Designing a minibinder against a Bradyrhizobium DUF4440 protein

A proline, held in a short turn between a histidine and an aspartate, was the landmark of the site on this target, a DUF4440 domain-containing protein from Bradyrhizobium. The binder was a 92-residue minibinder. Nothing was tested at the bench, so every structure and every effect on binding described here is a model's prediction.

Target sequence: MTVEPLPTASAGVVEFFRDWLETFAGYVREVDYASARPLFHPDVLAFGTHNDVIPGLDQWVTTQWDNVWPKTTGFRFVLDQTSVLASSDGSMATVIAPWTSTGYHPDDSAFPRPGRATMIFSRNGDGWLCVHSHMSLNRGVPQASHANRPVKAR

Starting binder: DNLRLILVIPEYEGYRFILLPERENGEVTIQLYMISEEEGTQQIYVDENGEIIEVEGYEPSEEQKKLAEKVAKEMLEALKDTEEYKEIMKNR

In silico complex, binder last:
Amino acid sequence: MTVEPLPTASAGVVEFFRDWLETFAGYVREVDYASARPLFHPDVLAFGTHNDVIPGLDQWVTTQWDNVWPKTTGFRFVLDQTSVLASSDGSMATVIAPWTSTGYHPDDSAFPRPGRATMIFSRNGDGWLCVHSHMSLNRGVPQASHANRPVKAR
Amino acid sequence: DNLRLILVIPEYEGYRFILLPERENGEVTIQLYMISEEEGTQQIYVDENGEIIEVEGYEPSEEQKKLAEKVAKEMLEALKDTEEYKEIMKNR
């Protein structure tokens, strides 16, 4: 057999990214952009659900975060289904994680709003920055959500 | 300015229906939400006559499409003479 195993990250790196995901999800639930921003490279490349590539964190906040975070609740990654891959030199990692959240119809009734994420990280000094994020909804989940929570900090 | 109006039928033929005529950033849409526990949420765009333009979410069956159009037409008829609906649809 000549197929190498997946480049699964070490247990310590997996634990680090699980903690990263829990931290980020907390900021999403609080609608706390200011705390979330340092987790990302300022030139991060992102996919939104209705946009081509969104270049840069400021643009990603205004075109995507503003349309999702205040309008939903309960964002969490499904950590026991999360995988972390790492490059052989340890300079890059890819996190593959399903997530759940709660959406709201116009009359404030709730619905499940699950999706999945692929997030790519690059080493930056002694830490990591997210350089690409691709979030998508599961098939059949409607895009629109109608909560209206304030942004805690921009 | 952004304007919206909702009308709700809490239960009909096993579904909750929400009609949302809305003007947002100059664009006018009329959305019908068709909601059940078994099938989840179907978000349906209709025209002023209640006929389906586009669907987001789960693709409805032909039976569901007929029901959605019937309900949308009845709900729009209930709104047609209200000042709030007229303001949303103004200059469309």
């Amino acid at each position: 057999m000549t197929v190498e195993p997946l480049p699964t990250a070490s247990a310590g790196v997996v634990e680090f990214f699980r903690d990263w995901l829990e931290t980020f999800a907390g900021y999403v639930r609080e609608v706390d952009y200011a705390s979330a921003r340092p987790l990302f490279h300022p030139d991060v490349l992102a996919f939104g659900t209705h946009n081509d590539v969104i270049p840069g964190l400021d643009q990603w906040v205004t075109t995507q975060w503003d349309n999702v975070w205040p309008k939903t609740t309960g964002f969490r990654f499904v950590l026991d289904q999360t995988s972390v891959l790492a490059s052989s030199d340890g300079s890059m990692a890819t996190v593959i994680a399903p997530w759940t959240s709660t959406g709201y119809h116009p009359d404030d009734s709730a619905f499940p709003r699950p999706g999945r994420a692929t997030m790519i990280f690059s080493r930056n000094g002694d830490g990591w920055l997210c350089v690409h994020s691709h979030m998508s909804l599961n098939r059949g989940v409607p895009q629109a959500s109608h909560a209206n929570r304030p942004v805690k900090a921009r | 300015d952004n304007l919206r109006l909702i009308l709700v039928i809490p239960e009909y033929e096993g579904y909750r229906f929400i009609l949302l005529p809305e003007r947002e950033n100059g664009e006018v849409t009329i959305q019908l939400y068709m909601i059940s526990e078994e099938e989840g949420t179907q978000q349906i765009y209709v025209d002023e006559n209640g006929e389906i333009i586009e669907v987001e979410g789960y693709e409805p069956s032909e039976e569901q499409k007929k029901l959605a159009e019937k309900v949308a037409k009845e709900m729009l008829e209930a709104l047609k003479d209200t000042e709030e609906y007229k303001e949303i649809m103004k200059n469309r």

At the start, binder residues Ile6, Ile18, Leu20 and Tyr33 lay against the target's Pro106. The binder's Ile18, Ile35 and Thr41 met the target's His105, and its Arg16 paired with the target's Asp107. Farther along the target, a loop stretch from Gly140 to His146 received the binder's Arg4, Tyr33, Thr41 and Tyr58. Each step changed one binder residue and was compared with the parent, the best design up to that point.

1. The Ile18Ser form of the binder was predicted to grip the target far less tightly. Ile18, on the binder's second strand, had rested against the target's His105, Pro106 and Asp107. With serine, the complex could not be placed reliably. A small polar side chain offers little to cover a proline ring, so the loss of nonpolar surface was the likely cause. The parent was kept.

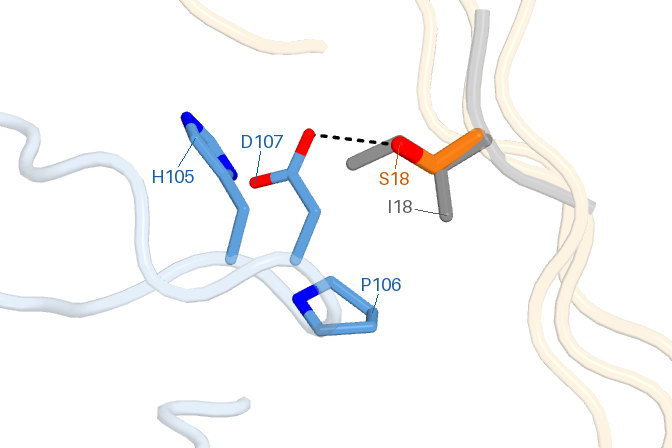
Ile18Ser beside the target's His105, Pro106 and Asp107, with the old side chain gray, the new one orange and target residues blue. Dashes in these pictures mark polar contacts in a single prediction; some don't hold up in repeat predictions, and the text doesn't count them.

2. For Ile35Val, the predicted effect on binding was essentially nil. Ile35, on the third strand, leaned on the target's His105, and valine did the same. Valine is one carbon smaller but still nonpolar and branched near the backbone, which suggested that the extra carbon contributed little. With nothing gained, isoleucine stayed.

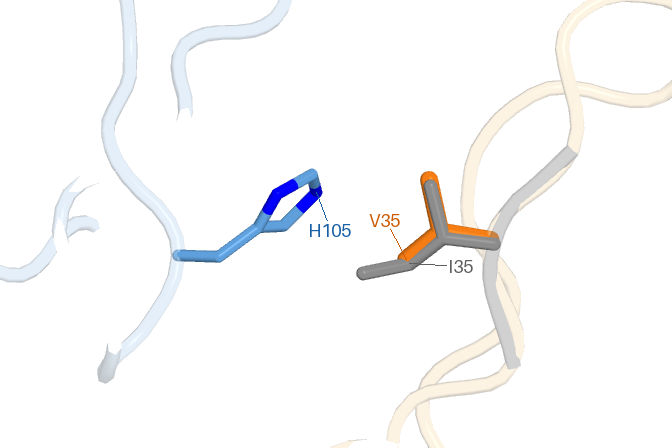
Ile35Val beside the target's His105.

3. The Gln43Phe variant was expected to lose affinity. Gln43, on the fourth strand, had only grazed the target's Pro142, Gln143 and Ala144, and phenylalanine left the binding arrangement uncertain. Such faint contacts explained little, though a rigid ring with no hydrogen-bonding groups may have been a poor neighbor for the loop's polar backbone. The change was dropped.

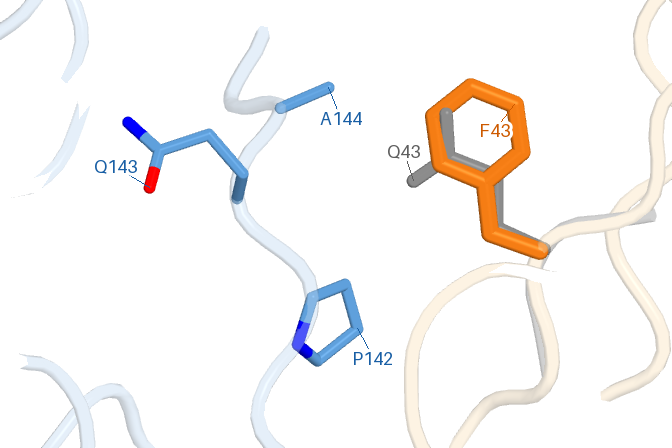
Gln43Phe beside the target's Pro142, Gln143 and Ala144.

4. Predicted binding after Arg4Tyr was reduced. Arg4, on the first strand, had formed a hydrogen bond with the target's His146, whereas the tyrosine variant gave no dependable model of the complex. Tyrosine can also form hydrogen bonds, but it lacks arginine's charge and flexible reach, and either might have mattered. Arginine remained.

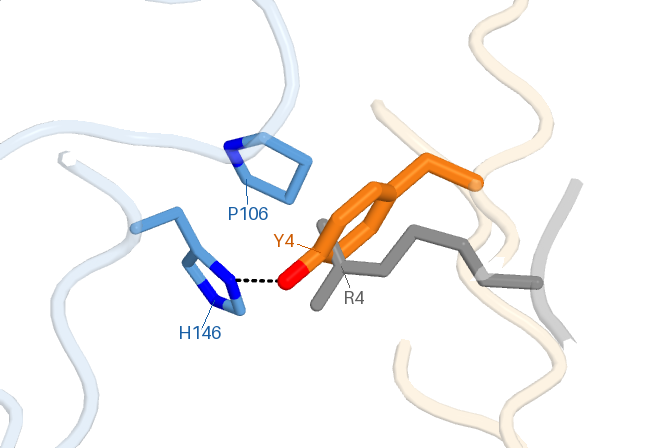
Arg4Tyr with the target's Pro106 and His146.

5. There was reason to expect that Ile35Asn made binding much weaker. Isoleucine's contact with the target's His105 gave way to a complex with no settled arrangement. Since valine had been tolerated, the trouble probably lay in asparagine's polarity, or its poorer fit to a strand, more than in size. The parent stood.

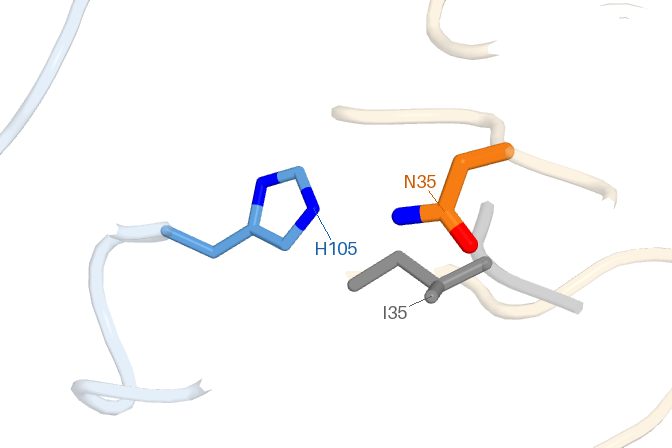
Ile35Asn next to the target's His105.

6. After Leu20Asn, the binder showed a loss in computed affinity. Leu20, two places from Ile18 on the same face of the second strand, had touched the target's Pro106. With asparagine, the binder's placement became doubtful. The two side chains are similar in shape, so putting a polar amide against the proline's hydrocarbon ring was a plausible cause. Leucine was retained.

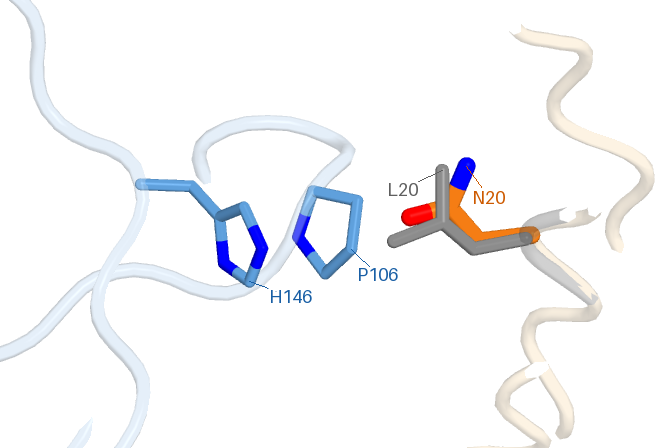
Leu20Asn with the target's Pro106 and His146.

7. The Thr41Leu form was modelled as holding the target far more loosely. Thr41, on the fourth strand, had done two jobs, forming a hydrogen bond with the target's His105 while nestling against both that residue and Pro142. Leucine yielded no trustworthy complex. It removed the hydroxyl and added bulk at once, so either could have been responsible. The change was discarded.

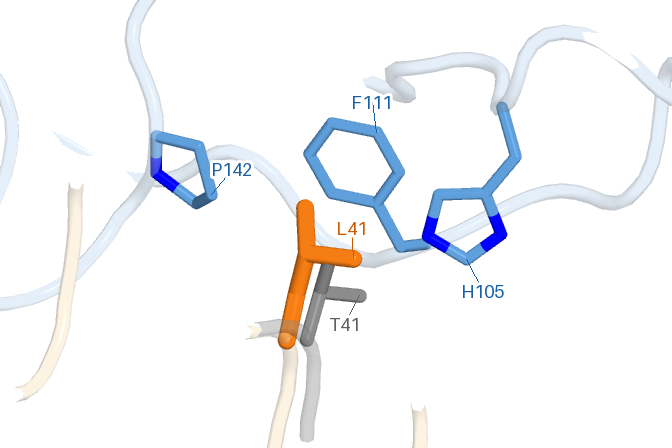
Thr41Leu among the target's His105, Phe111 and Pro142.

8. Tyr58Arg was predicted to be favorable for binding. Tyr58, in a binder loop, had lain against the target's Gly140. Arginine kept that contact and added a hydrogen bond between its own backbone and the glycine's. Because that bond did not involve the side chain, arginine may have helped indirectly, by letting the loop settle closer. This design became the parent.

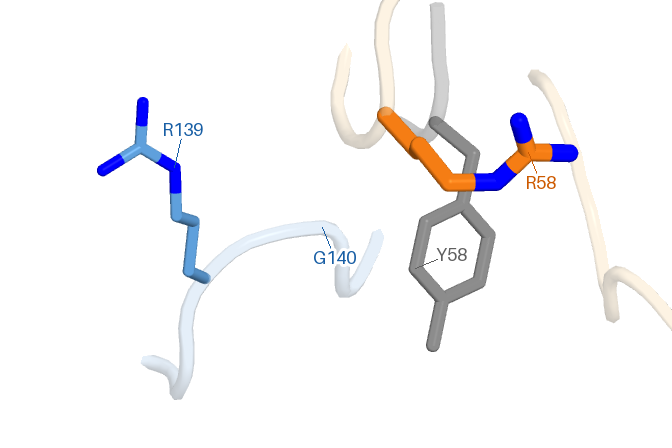
Tyr58Arg beside the target's Arg139 and Gly140.

9. The Gln43Arg variant was expected to lose a great deal of affinity. In the new parent, Gln43 formed a hydrogen bond with the backbone of the target's Ala144. With arginine, no convincing arrangement emerged. Phenylalanine and arginine differ greatly in chemistry but are both larger than glutamine, which hinted at limited room beside this loop. Glutamine stayed.

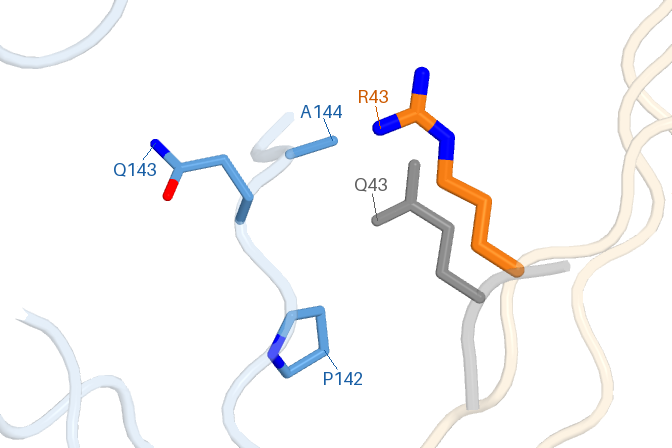
Gln43Arg near the target's Pro142, Gln143 and Ala144.

10. With Arg4Trp, modelled binding was reduced. Arg4 only brushed the target's His146 in this parent, and tryptophan made no lasting contact with the target. Elsewhere, the binder's Arg16 gained a hydrogen bond to the target's Ser109, but the design still fell behind. The contacts did not account well for the decline, and the change was set aside.

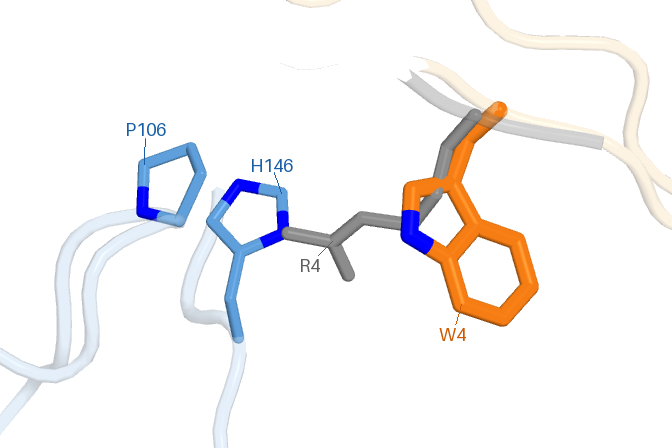
Arg4Trp with the target's Pro106 and His146.

11. Arg4Met was also expected to make binding weaker. Arginine's light touch on the target's His146 disappeared, and methionine found no consistent partner. Methionine is long and flexible, so ring stiffness could not explain all three losses at this position. Every replacement had removed a positive charge, a possible common cause that the contacts could not confirm. Arg4 was kept.

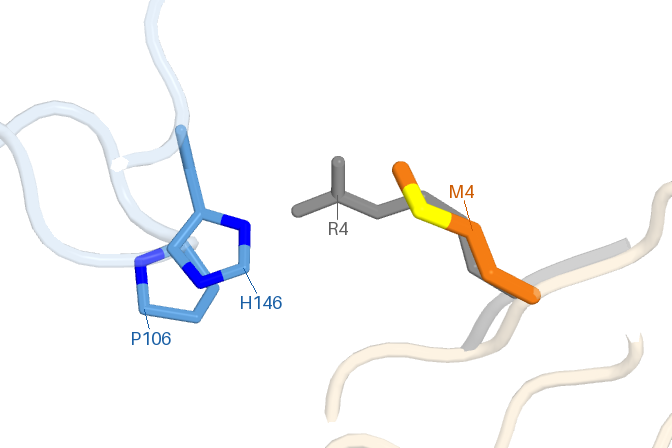
Arg4Met with the target's Pro106 and His146.

12. After Glu56Asp, the binder showed a large gain in predicted affinity. Glu56, on the fifth strand, had scarcely reached the target's Pro142 and Gln143. Aspartate sat against both and formed hydrogen bonds with the backbone of Gln143 and Ala144. The charge was the same, so the shorter side chain probably placed its carboxylate where the loop's backbone amides could meet it. The binder's Gln43 gave up its bond to Ala144, while its Arg16 gained a hydrogen bond to the target's Ser109 and its Glu24 a salt bridge to the target's Lys71. This design became the parent, carrying Arg58 and Asp56.

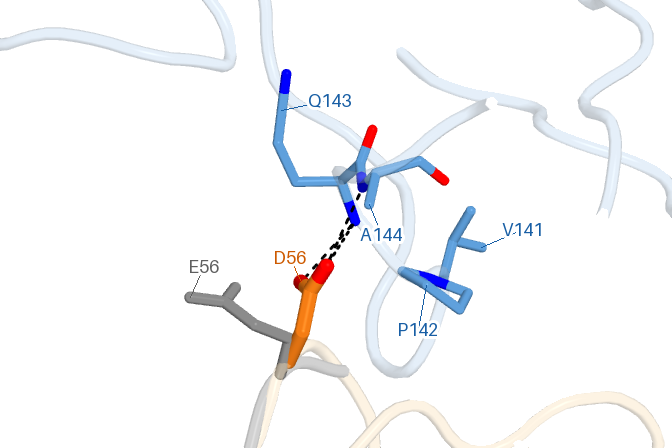
Glu56Asp beside the target's Val141, Pro142, Gln143 and Ala144.

13. The Gly57Leu form was predicted to grip much less tightly. Gly57, in the binder loop between the two accepted changes, had skimmed the target's Gly140, Val141 and Pro142. Leucine made contact with Pro142, but the new Arg16–Ser109 and Glu24–Lys71 links were lost, as was the packing of the binder's Thr41 against His105. A side chain here may have pushed the partners out of register or denied the loop a shape that glycine allowed. Glycine was retained.

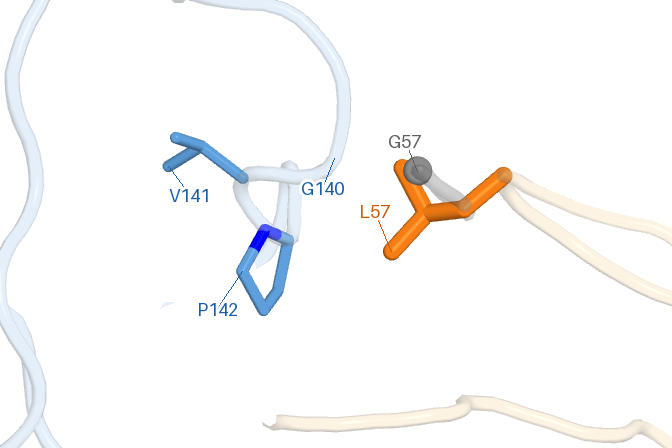
Gly57Leu beside the target's Gly140, Val141 and Pro142.

14. For Tyr33Trp, the computed effect was favorable. Tyr33, on the third strand, had lain against the target's His105 and Pro106 and formed a hydrogen bond with His146. Tryptophan gave up that bond but spread across His105, Pro106, Phe111, Pro142, Ala144 and His146. The binder's Thr41 meanwhile exchanged its contact with Pro142 for one with Phe111. The broader ring apparently filled the space between the two parts of the site well enough to outweigh the lost bond. This design became the parent.

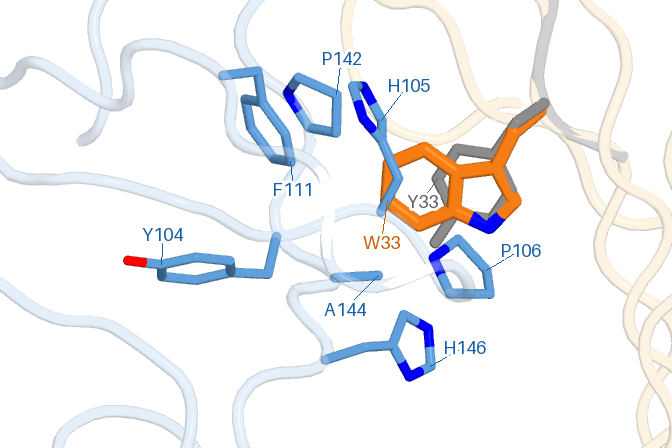
Tyr33Trp among the target's Tyr104, His105, Pro106, Phe111, Pro142, Ala144 and His146.

15. The Ile18Phe variant was expected to lose much of the parent's affinity. Phenylalanine touched the target's Pro106 and Asp107, just as isoleucine had in this parent. However, the binder's Leu20 lost contact with Pro106 and its Trp33 with Pro142, suggesting that the larger ring displaced its neighbors. Together with the serine result, this pointed to a need for a nonpolar side chain of moderate size. Isoleucine stayed.

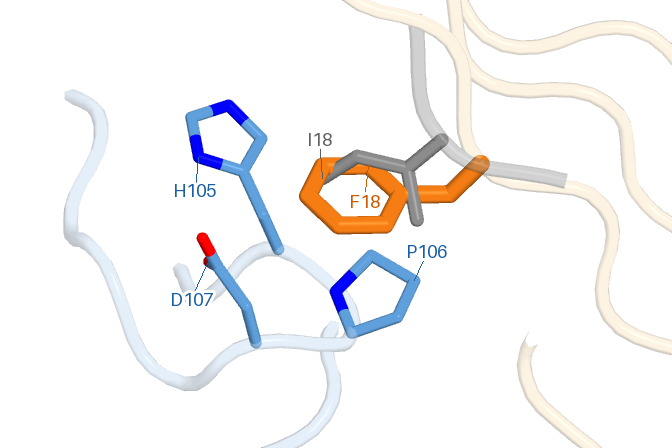
Ile18Phe beside the target's His105, Pro106 and Asp107.

16. Predicted binding after Arg16Lys was about unchanged. Arg16, on the second strand, had made a salt bridge with the target's Asp107 and a hydrogen bond with Ser109. Lysine preserved the salt bridge without the bond to Ser109, and the binder's Gln43 picked up a contact with Pro142. Either positive side chain seemed adequate, with the serine bond adding little. The parent was kept.

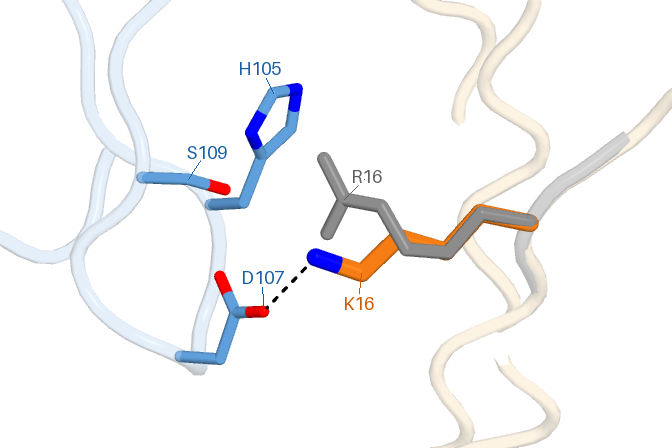
Arg16Lys with the target's His105, Asp107 and Ser109.

The best design overall came from step 14 and combined Tyr58Arg, Glu56Asp and Tyr33Trp. It was predicted to bind far better than the starting design, and its interface was modelled with confidence.

Final binder: DNLRLILVIPEYEGYRFILLPERENGEVTIQLWMISEEEGTQQIYVDENGEIIEVDGREPSEEQKKLAEKVAKEMLEALKDTEEYKEIMKNR

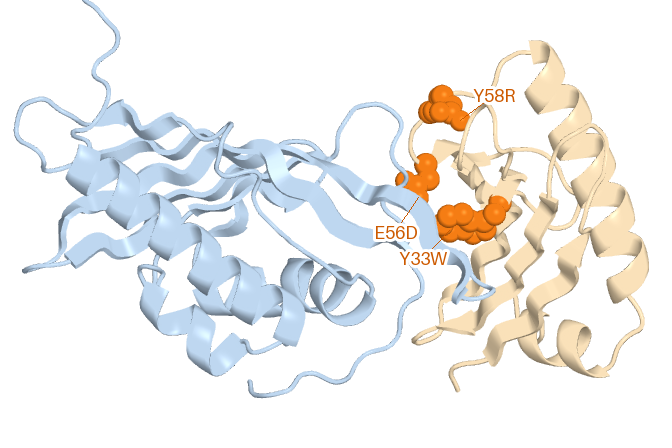
The whole final complex, with the target pale blue, the binder pale orange and the side chains that differ from the start shown as orange spheres.

Around the target's His105 and Pro106, the predictions favored a closely fitted nonpolar surface, supplied by the binder's Ile6, Ile18, Leu20 and either isoleucine or valine at position 35. Tryptophan at binder position 33 joined that patch to the target's Pro142 and His146, and in the final model the binder's Gln31 formed a hydrogen bond with His146. Threonine at binder position 41 offered His105 a compact hydrogen-bonding partner, and either arginine or lysine at position 16 suited the target's Asp107.

Along the target's loop from Gly140 to Ala144, the predictions favored hydrogen bonds to the backbone, made by a short aspartate at binder position 56 and by the main chain of Arg58, with glycine left between them. They also preferred arginine at position 4, although it had no steady target contact in the final model. They disfavored polar replacements at binder positions 18, 20 and 35, and extra bulk at 18, 41, 43 and 57. Of the larger side chains tried, the tryptophan that spanned both parts of the site was the one that improved modelled binding through broader packing.